# Remodelling a helical minibinder against the sporulation protein YqfC

The most distinctive feature of this site is a tryptophan near the start of the target's first helix, a broad aromatic surface with arginines close by. The target is sporulation protein YqfC from *Ferroacidibacillus organovorans*, possibly one domain of it. Beside that helix lie strands carrying isoleucines and tyrosines, so a binder meets both greasy and positively charged ground.

Target sequence: MRRTWRERTERFAGDVLQIPKDTLSRLPRVTLIKDMQAVVENYTGIRSYGSQEICIAFVDQELVLQGEGMEIRSIYPEEIVIEGRILATAWRN

Starting binder, 77 residues: GEEDIVEALNMLIRFQKIATRILREPPISKEEKYELMREFVEEVRERLEEAGIPEERVERIVEGLEAALEEEIEKSQ

This is the structural model for those sequences.
Amino acid sequence: MRRTWRERTERFAGDVLQIPKDTLSRLPRVTLIKDMQAVVENYTGIRSYGSQEICIAFVDQELVLQGEGMEIRSIYPEEIVIEGRILATAWRN
Amino acid sequence: GEEDIVEALNMLIRFQKIATRILREPPISKEEKYELMREFVEEVRERLEEAGIPEERVERIVEGLEAALEEEIEKSQ
Repeated sequence: MRRTWRERTERFAGDVLQIPKDTLSRLPRVTLIKDMQAVVENYTGIRSYGSQEICIAFVDQELVLQGEGMEIRSIYPEEIVIEGRILATAWRN
Repeated sequence: GEEDIVEALNMLIRFQKIATRILREPPISKEEKYELMREFVEEVRERLEEAGIPEERVERIVEGLEAALEEEIEKSQ
């Protein structure tokens, strides 16, 4: 049986794109290790990415990280790890 | 630029959700799921590199993606 990534994705692409946002997310969660690392869980996307400001999207709100030398260390399906000097966090609607 | 990087990262996020759904489907054997995962991970790698993300960053992102998808495959068995 021959299978390709594109053949499999074609079958599910319509179904996945039809899933409401609220059925795909859990509560936003941010874990900070001092000013050195942030683990952001249950995100939906990234709004902006820079060394002084990273904005992470959730279903109903955004998390803004402000700092210096920040970068995304890793991206997992349900979490993003940000490293650098994190000076402030703020939630926006 | 940074806009290209943001677009690539959001594409990765969207595709991870699709890949997770495909890898959970029951009729596919574990070996076949690993083959699909490897193909998907390579597609993601290429797109991140095209967006101008440094190779060392790309490798870390891809390693994390691969580990997460392997976990999904093992949970579905």

The tryptophan is Trp5, with Arg6, Arg8 and Arg11 nearby. All structures and shifts in binding reported here were computed by a model judging predicted interfaces; none was measured. Each variant was compared with the incumbent, the best design up to that point. The starting design was the first incumbent, and the model could not place it reliably on the target.

## p.Ile13Tyr, p.Ile22Tyr and p.Glu35Phe

These mutations put three aromatic rings on the binder, two in helix 1 and one in helix 2. No dependable contacts could be assigned to the old residues. The variant was predicted to diminish binding, and the incumbent stayed. The new side chains had no reliable placement either, so the contacts offer no explanation.

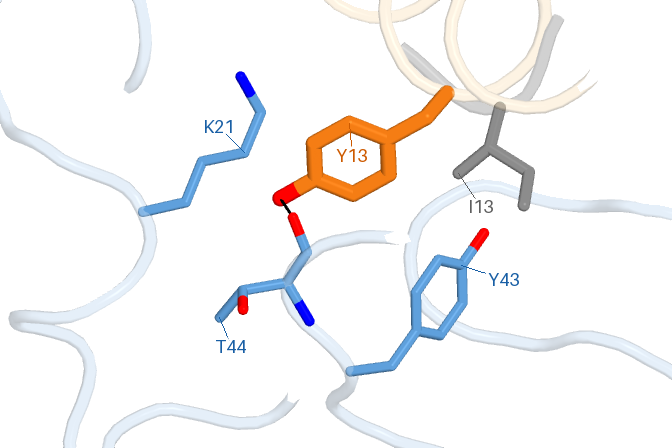
Binder mutation p.Ile13Tyr, with the old side chain in gray, the new one in orange and target residues Lys21, Tyr43 and Thr44 in blue; the old binder is laid onto the new pose. These views use one predicted model apiece and draw its polar contacts as dashes; the discussion ignores those that don't recur across predictions.

## p.Gln16Leu

This mutation swapped a polar amide in helix 1 for a greasy side chain; Gln16 had no dependable contacts. The variant was predicted to boost binding and became the incumbent, carrying Leu16 forward. Leu16 lay against the target's Ile75, Tyr76 and Pro77, a largely apolar patch that probably suits leucine better than glutamine.

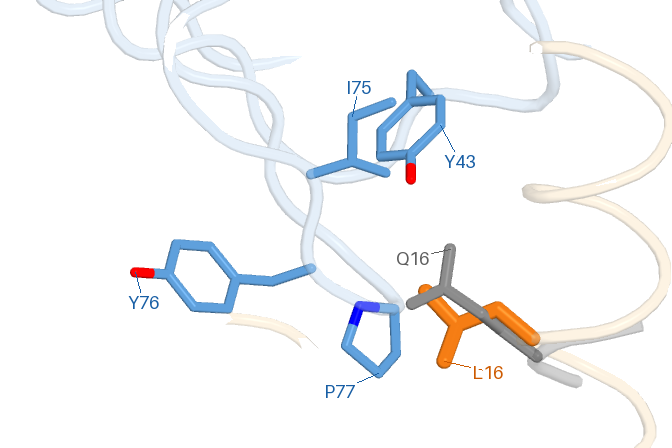
Binder mutation p.Gln16Leu beside target residues Tyr43, Ile75, Tyr76 and Pro77.

## p.Phe15Met, p.Leu16Val and p.Gly64Trp

In helix 1, Phe15 had rested on the target's Trp5 and Leu16 on Ile75, Tyr76 and Pro77; in helix 3, Gly64 only grazed Tyr76. Predicted binding was about level, and the incumbent was kept. Met15 held no steady contact and Val16 kept only Pro77, while Trp64 reached Ser74. Binder Lys17 and Glu43 also lost salt bridges to the target's Glu78 and Arg6. The new tryptophan contact may have offset some of these losses.

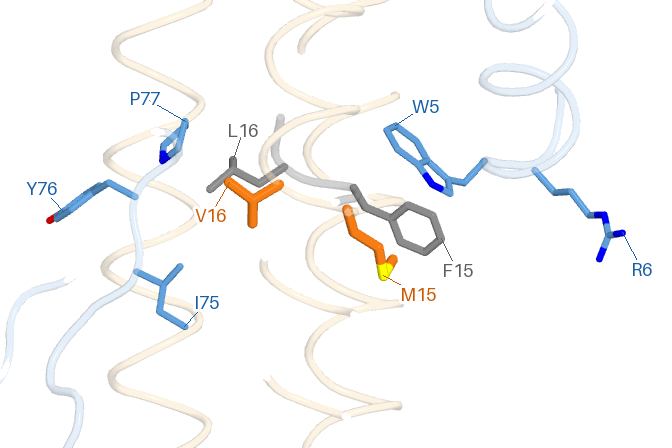
Binder mutations p.Leu16Val and p.Phe15Met near target residues Trp5, Arg6, Ile75, Tyr76 and Pro77.

## p.Asn10Arg, p.Glu39Phe and p.Arg47Lys

Asn10, in helix 1, had hydrogen-bonded to the backbone of the target's Ile46 and touched its side. In helix 2, Glu39 had leaned on Arg2, and Arg47 sat near the like-charged Arg6. This variant underperformed the incumbent in silico and was set aside. None of the three new residues could be placed reliably, so the cause remains open, as does each mutation's share.

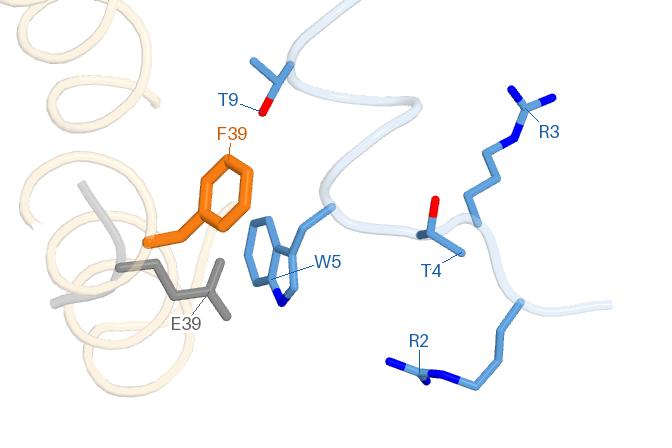
Binder mutation p.Glu39Phe near target residues Arg2, Arg3, Thr4, Trp5 and Thr9.

## p.Ile28Leu and p.Glu39Arg

Ile28, in the loop after helix 1, had made slight contact with the target's Phe12; Glu39 again began against Arg2. The predictions showed no real difference, and the incumbent stood. Leu28 settled on Arg8 and Arg39 on Trp5, but Glu43 lost its salt bridge with Arg6. These gains and losses may simply have balanced.

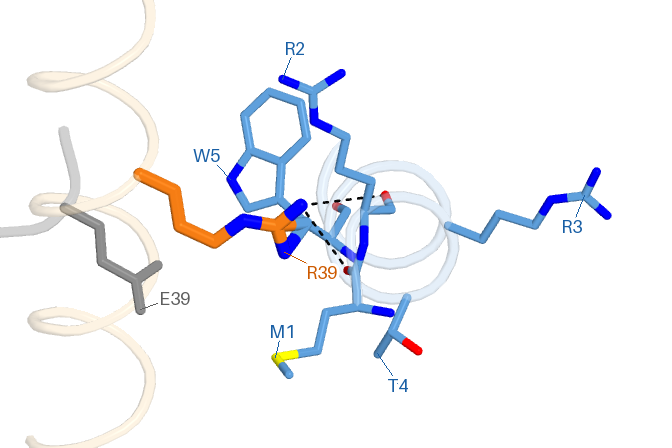
Binder mutation p.Glu39Arg near target residues Met1, Arg2, Arg3, Thr4 and Trp5.

## p.Ile22Leu and p.Glu39Ser

Ile22, in helix 1, had nestled against the target's Thr9 and Phe12, with Glu39 on Arg2 as before. Predicted binding hardly moved, and neither mutation was adopted. Leu22 kept Phe12 and exchanged Thr9 for Arg8, while Ser39 touched Trp5. Leucine and isoleucine are similarly greasy and equal in size, which may explain the even result.

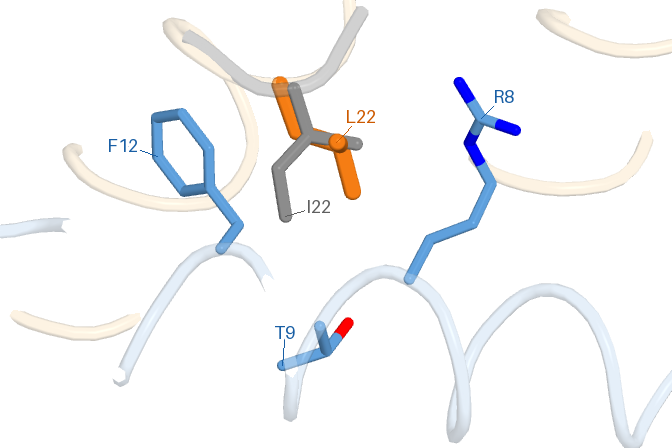
Binder mutation p.Ile22Leu near target residues Arg8, Thr9 and Phe12.

## p.Glu43Tyr

Glu43, in helix 2, had touched the target's Trp5 and formed a salt bridge with Arg6. Its replacement came out roughly equal to the incumbent, which was retained. Tyr43 still met Trp5 and made a hydrogen bond to Arg6. Tyrosine's polar hydroxyl and aromatic ring probably made up for the lost charge.

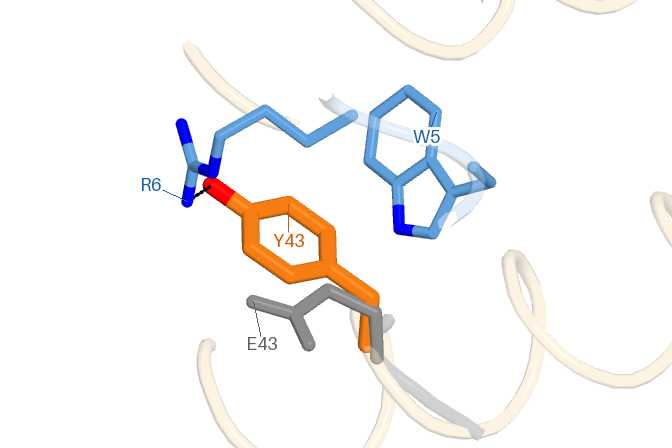
Binder mutation p.Glu43Tyr near target residues Trp5 and Arg6.

## p.Phe15Gly

Here the aromatic ring of Phe15, which had covered the target's Trp5, was removed altogether. Even so, the variant was predicted to bind about as well as the incumbent, which remained in place. Gly15 made no steady contact, but binder Ile18 newly reached Phe12, possibly compensating in part.

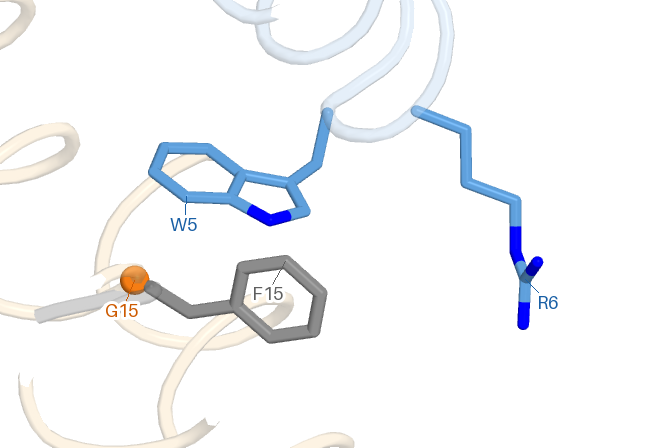
Binder mutation p.Phe15Gly near target residues Trp5 and Arg6.

## p.Ile18Pro, p.Arg57Gln and p.Arg60Asn

Ile18, in helix 1, had skimmed the target's Thr9 and Val16. In helix 3, Arg57 lacked a steady contact and Arg60 sat close to Arg73, like charge facing like. This variant strongly outperformed the incumbent in silico and replaced it, with all three mutations carried forward. Pro18 lay against Thr9, Phe12 and Ala13. Gln57 hydrogen-bonded to Tyr49 and to the backbone of Ile72, and touched Glu71; Asn60 rested on Arg73. Relief of charge repulsion is a plausible contributor, though the credit cannot be divided.

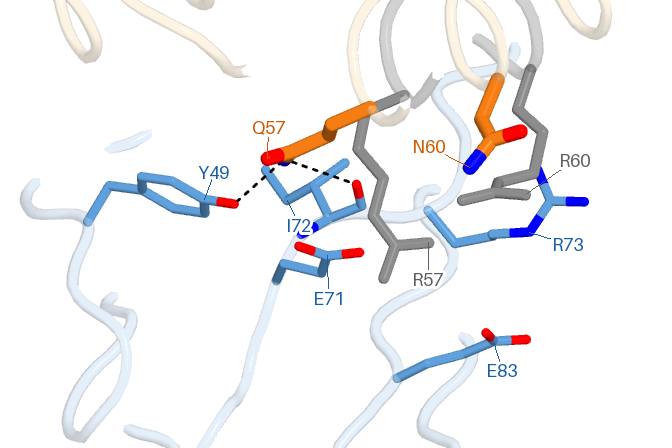
Binder mutations p.Arg57Gln and p.Arg60Asn near target residues Tyr49, Glu71, Ile72, Arg73 and Glu83.

## p.Phe15Gly, p.Pro18Leu and p.Arg47Thr

Phe15 now touched the target's Trp5 and Ala13, Pro18 covered Thr9, Phe12 and Ala13, and Arg47 had no steady contact. The variant was predicted to diminish binding sharply, so the incumbent stayed. Gly15 only brushed Trp5, and neither Leu18 nor Thr47 found a lasting partner. Binder Glu32 also lost its salt bridge with Arg8. Lost apolar contact is a likely factor, but the mutations were not separated.

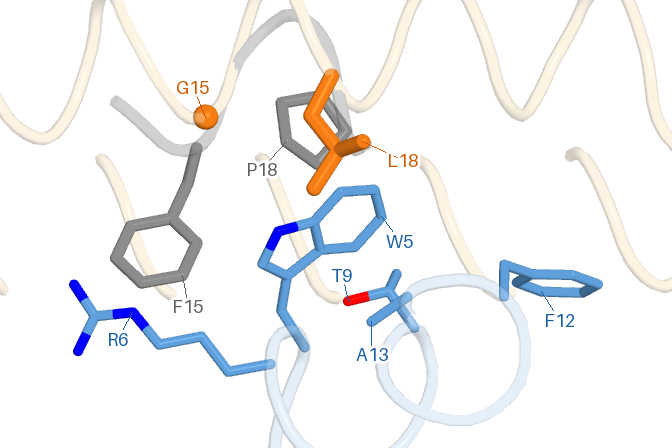
Binder mutations p.Phe15Gly and p.Pro18Leu near target residues Trp5, Arg6, Thr9, Phe12 and Ala13.

## p.Arg47Ala

This mutation, made alone, trimmed the long, charged side chain of Arg47 in helix 2, which had no steady target contact. The variant underperformed in silico, and Arg47 was kept. Ala47 actually gained contact with the target's Trp5, while binder Ile22 lost Arg8. These contacts do not clearly account for the decline.

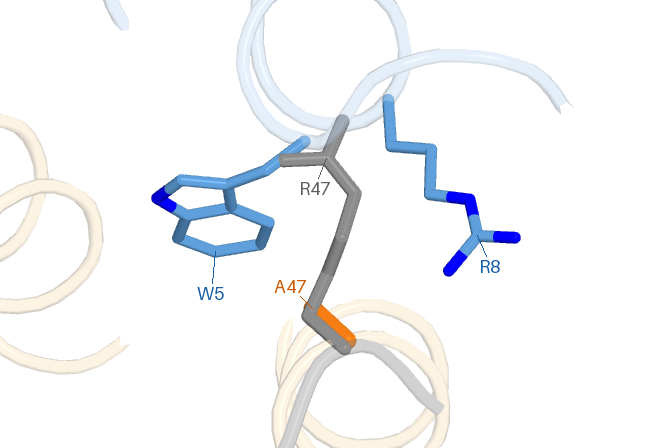
Binder mutation p.Arg47Ala near target residues Trp5 and Arg8, with the old binder laid onto the new pose.

## p.Val6Glu

Val6, in helix 1, had sat against the target's Ile46 and Ser48. Glutamate in its place was predicted to diminish binding by a large margin, leaving the incumbent unchanged. Glu6 kept Ser48 and hydrogen-bonded to the backbone of Tyr49, but lost Ile46, while binder Glu2 lost its own contacts with Tyr49. A charged group is probably a poor match for the greasy surface of Ile46.

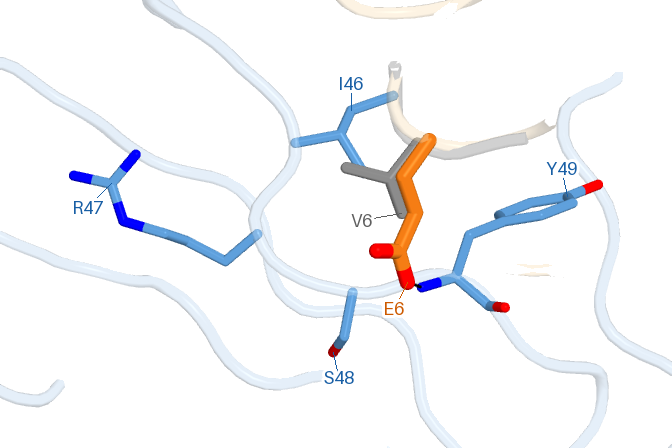
Binder mutation p.Val6Glu near target residues Ile46, Arg47, Ser48 and Tyr49.

## p.Ala19Met and p.Ile22Leu

Both mutations fell in helix 1, where Ala19 had just reached the target's Thr9 and Ile22 touched Arg8, Thr9 and Phe12. Together they were predicted to boost binding, and the pair entered a new incumbent. Met19 extended to Trp5, while Leu22 kept all three of its predecessor's partners. Methionine's longer apolar side chain may have helped, though neither mutation was tested alone.

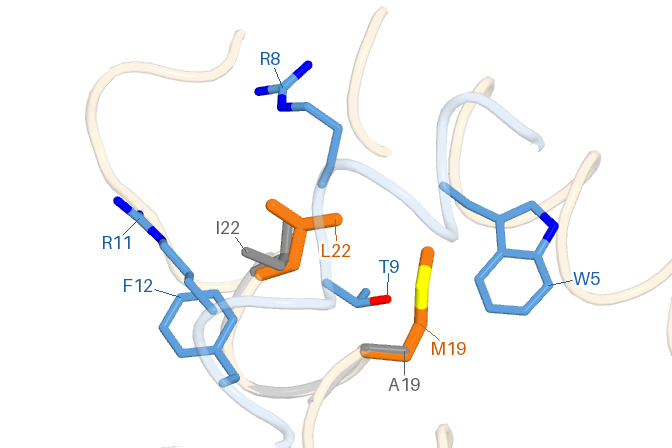
Binder mutations p.Ile22Leu and p.Ala19Met near target residues Trp5, Arg8, Thr9, Arg11 and Phe12.

## p.Leu22Val and p.Glu25Asp

Leu22 had touched the target's Arg8, Thr9 and Phe12; Glu25, in the loop after helix 1, had formed a salt bridge with Arg11 and rested on Phe12. The variant matched the incumbent closely in the predictions and was not adopted. Val22 retained its partners and Asp25 its salt bridge, though not Phe12. Preserved greasiness and charge fit the small effect.

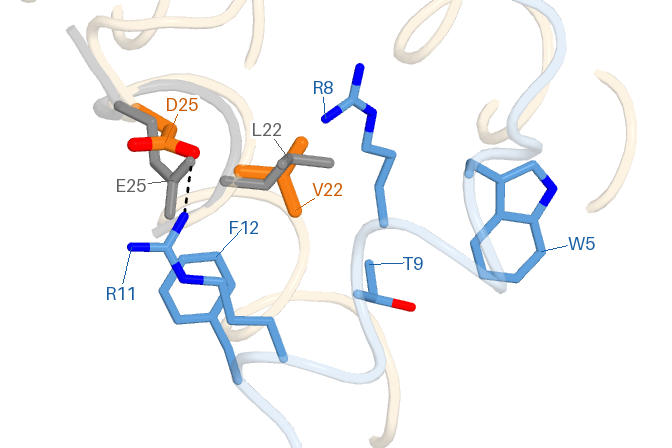
Binder mutations p.Leu22Val and p.Glu25Asp near target residues Trp5, Arg8, Thr9, Arg11 and Phe12.

## p.Asn10Ile, p.Arg21Met and p.Phe40Trp

Asn10 had hydrogen-bonded to the backbone of the target's Ile46, Arg21 had lain on Phe12, and Phe40, in helix 2, on Trp5. Predicted binding fell steeply, and the incumbent held. Met21 and Trp40 kept their partners, but Ile10 barely met Ile46 and lacked the hydrogen bond. Isoleucine's side chain cannot form one, which may be part of the reason.

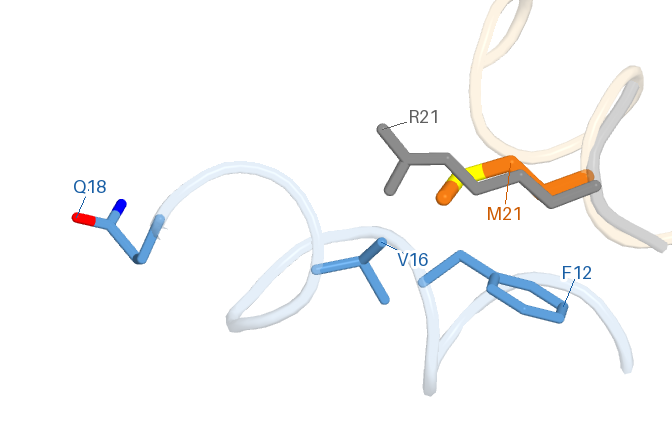
Binder mutation p.Arg21Met near target residues Phe12, Val16 and Gln18.

## p.Asn10Trp and p.Glu25Asp

Asn10 again started with its hydrogen bond to the backbone of the target's Ile46, and Glu25 with Arg11 and Phe12. This variant fell far short of the incumbent in silico, and neither mutation was kept. Trp10 preserved the hydrogen bond and added Thr44 and Gly45; Asp25 held its salt bridge. Elsewhere, binder Val6 lost Ile46 and Thr20 lost Pro77. Tryptophan's bulk may have disturbed these neighbours, but the pair was not separated.

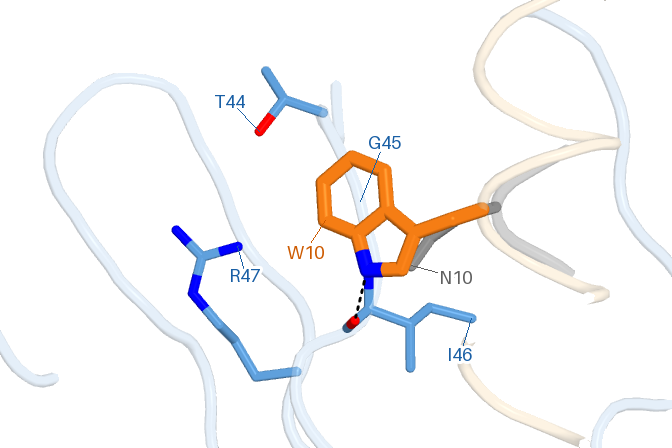
Binder mutation p.Asn10Trp near target residues Thr44, Gly45, Ile46 and Arg47.

## The final design

The last incumbent, and the best design overall, carried Leu16, Pro18, Met19, Leu22, Gln57 and Asn60. It was predicted to bind far better than the starting design, with a confidently placed interface.

Final binder: GEEDIVEALNMLIRFLKPMTRLLREPPISKEEKYELMREFVEEVRERLEEAGIPEEQVENIVEGLEAALEEEIEKSQ

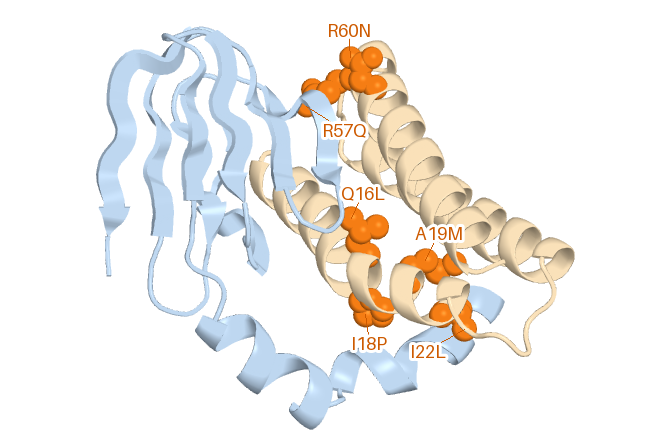
The whole final complex, with the target in pale blue, the binder in pale orange and side chains that differ from the start as orange spheres.

## What this target wants from a binder

The predictions favor a binder whose helix 1 carries most of the interface. Apolar side chains suit positions 16, 18, 19 and 22, facing the target's Ile75 to Pro77 stretch and its Trp5 to Ala13 helix. Position 22 accepted leucine or valine; the support for Pro18 and Met19 comes from combined mutations. Position 6 should stay apolar, since glutamate alone was predicted to be costly.

Position 10 favors a small polar residue that can hydrogen-bond to the backbone of the target's Ile46. Arginine, isoleucine and tryptophan there all appeared in weaker variants, though always with companions.

The target's arginines favor acidic partners: binder Glu25, Glu32 and Glu43 pair with Arg11, Arg8 and Arg6. Charge is not essential everywhere, as tyrosine at 43 performed about equally. In helix 3, polar Gln57 and Asn60 look preferable to arginines, although they were tested only together and alongside Pro18. Arg47 is best left alone, even though its contacts do not show why.

The main things to avoid are charge against Ile46, bulk at position 10, and loss of apolar cover over the first helix. Position 15 calls for caution: losing Phe15 alone changed little, but its loss alongside other mutations accompanied a steep predicted decline.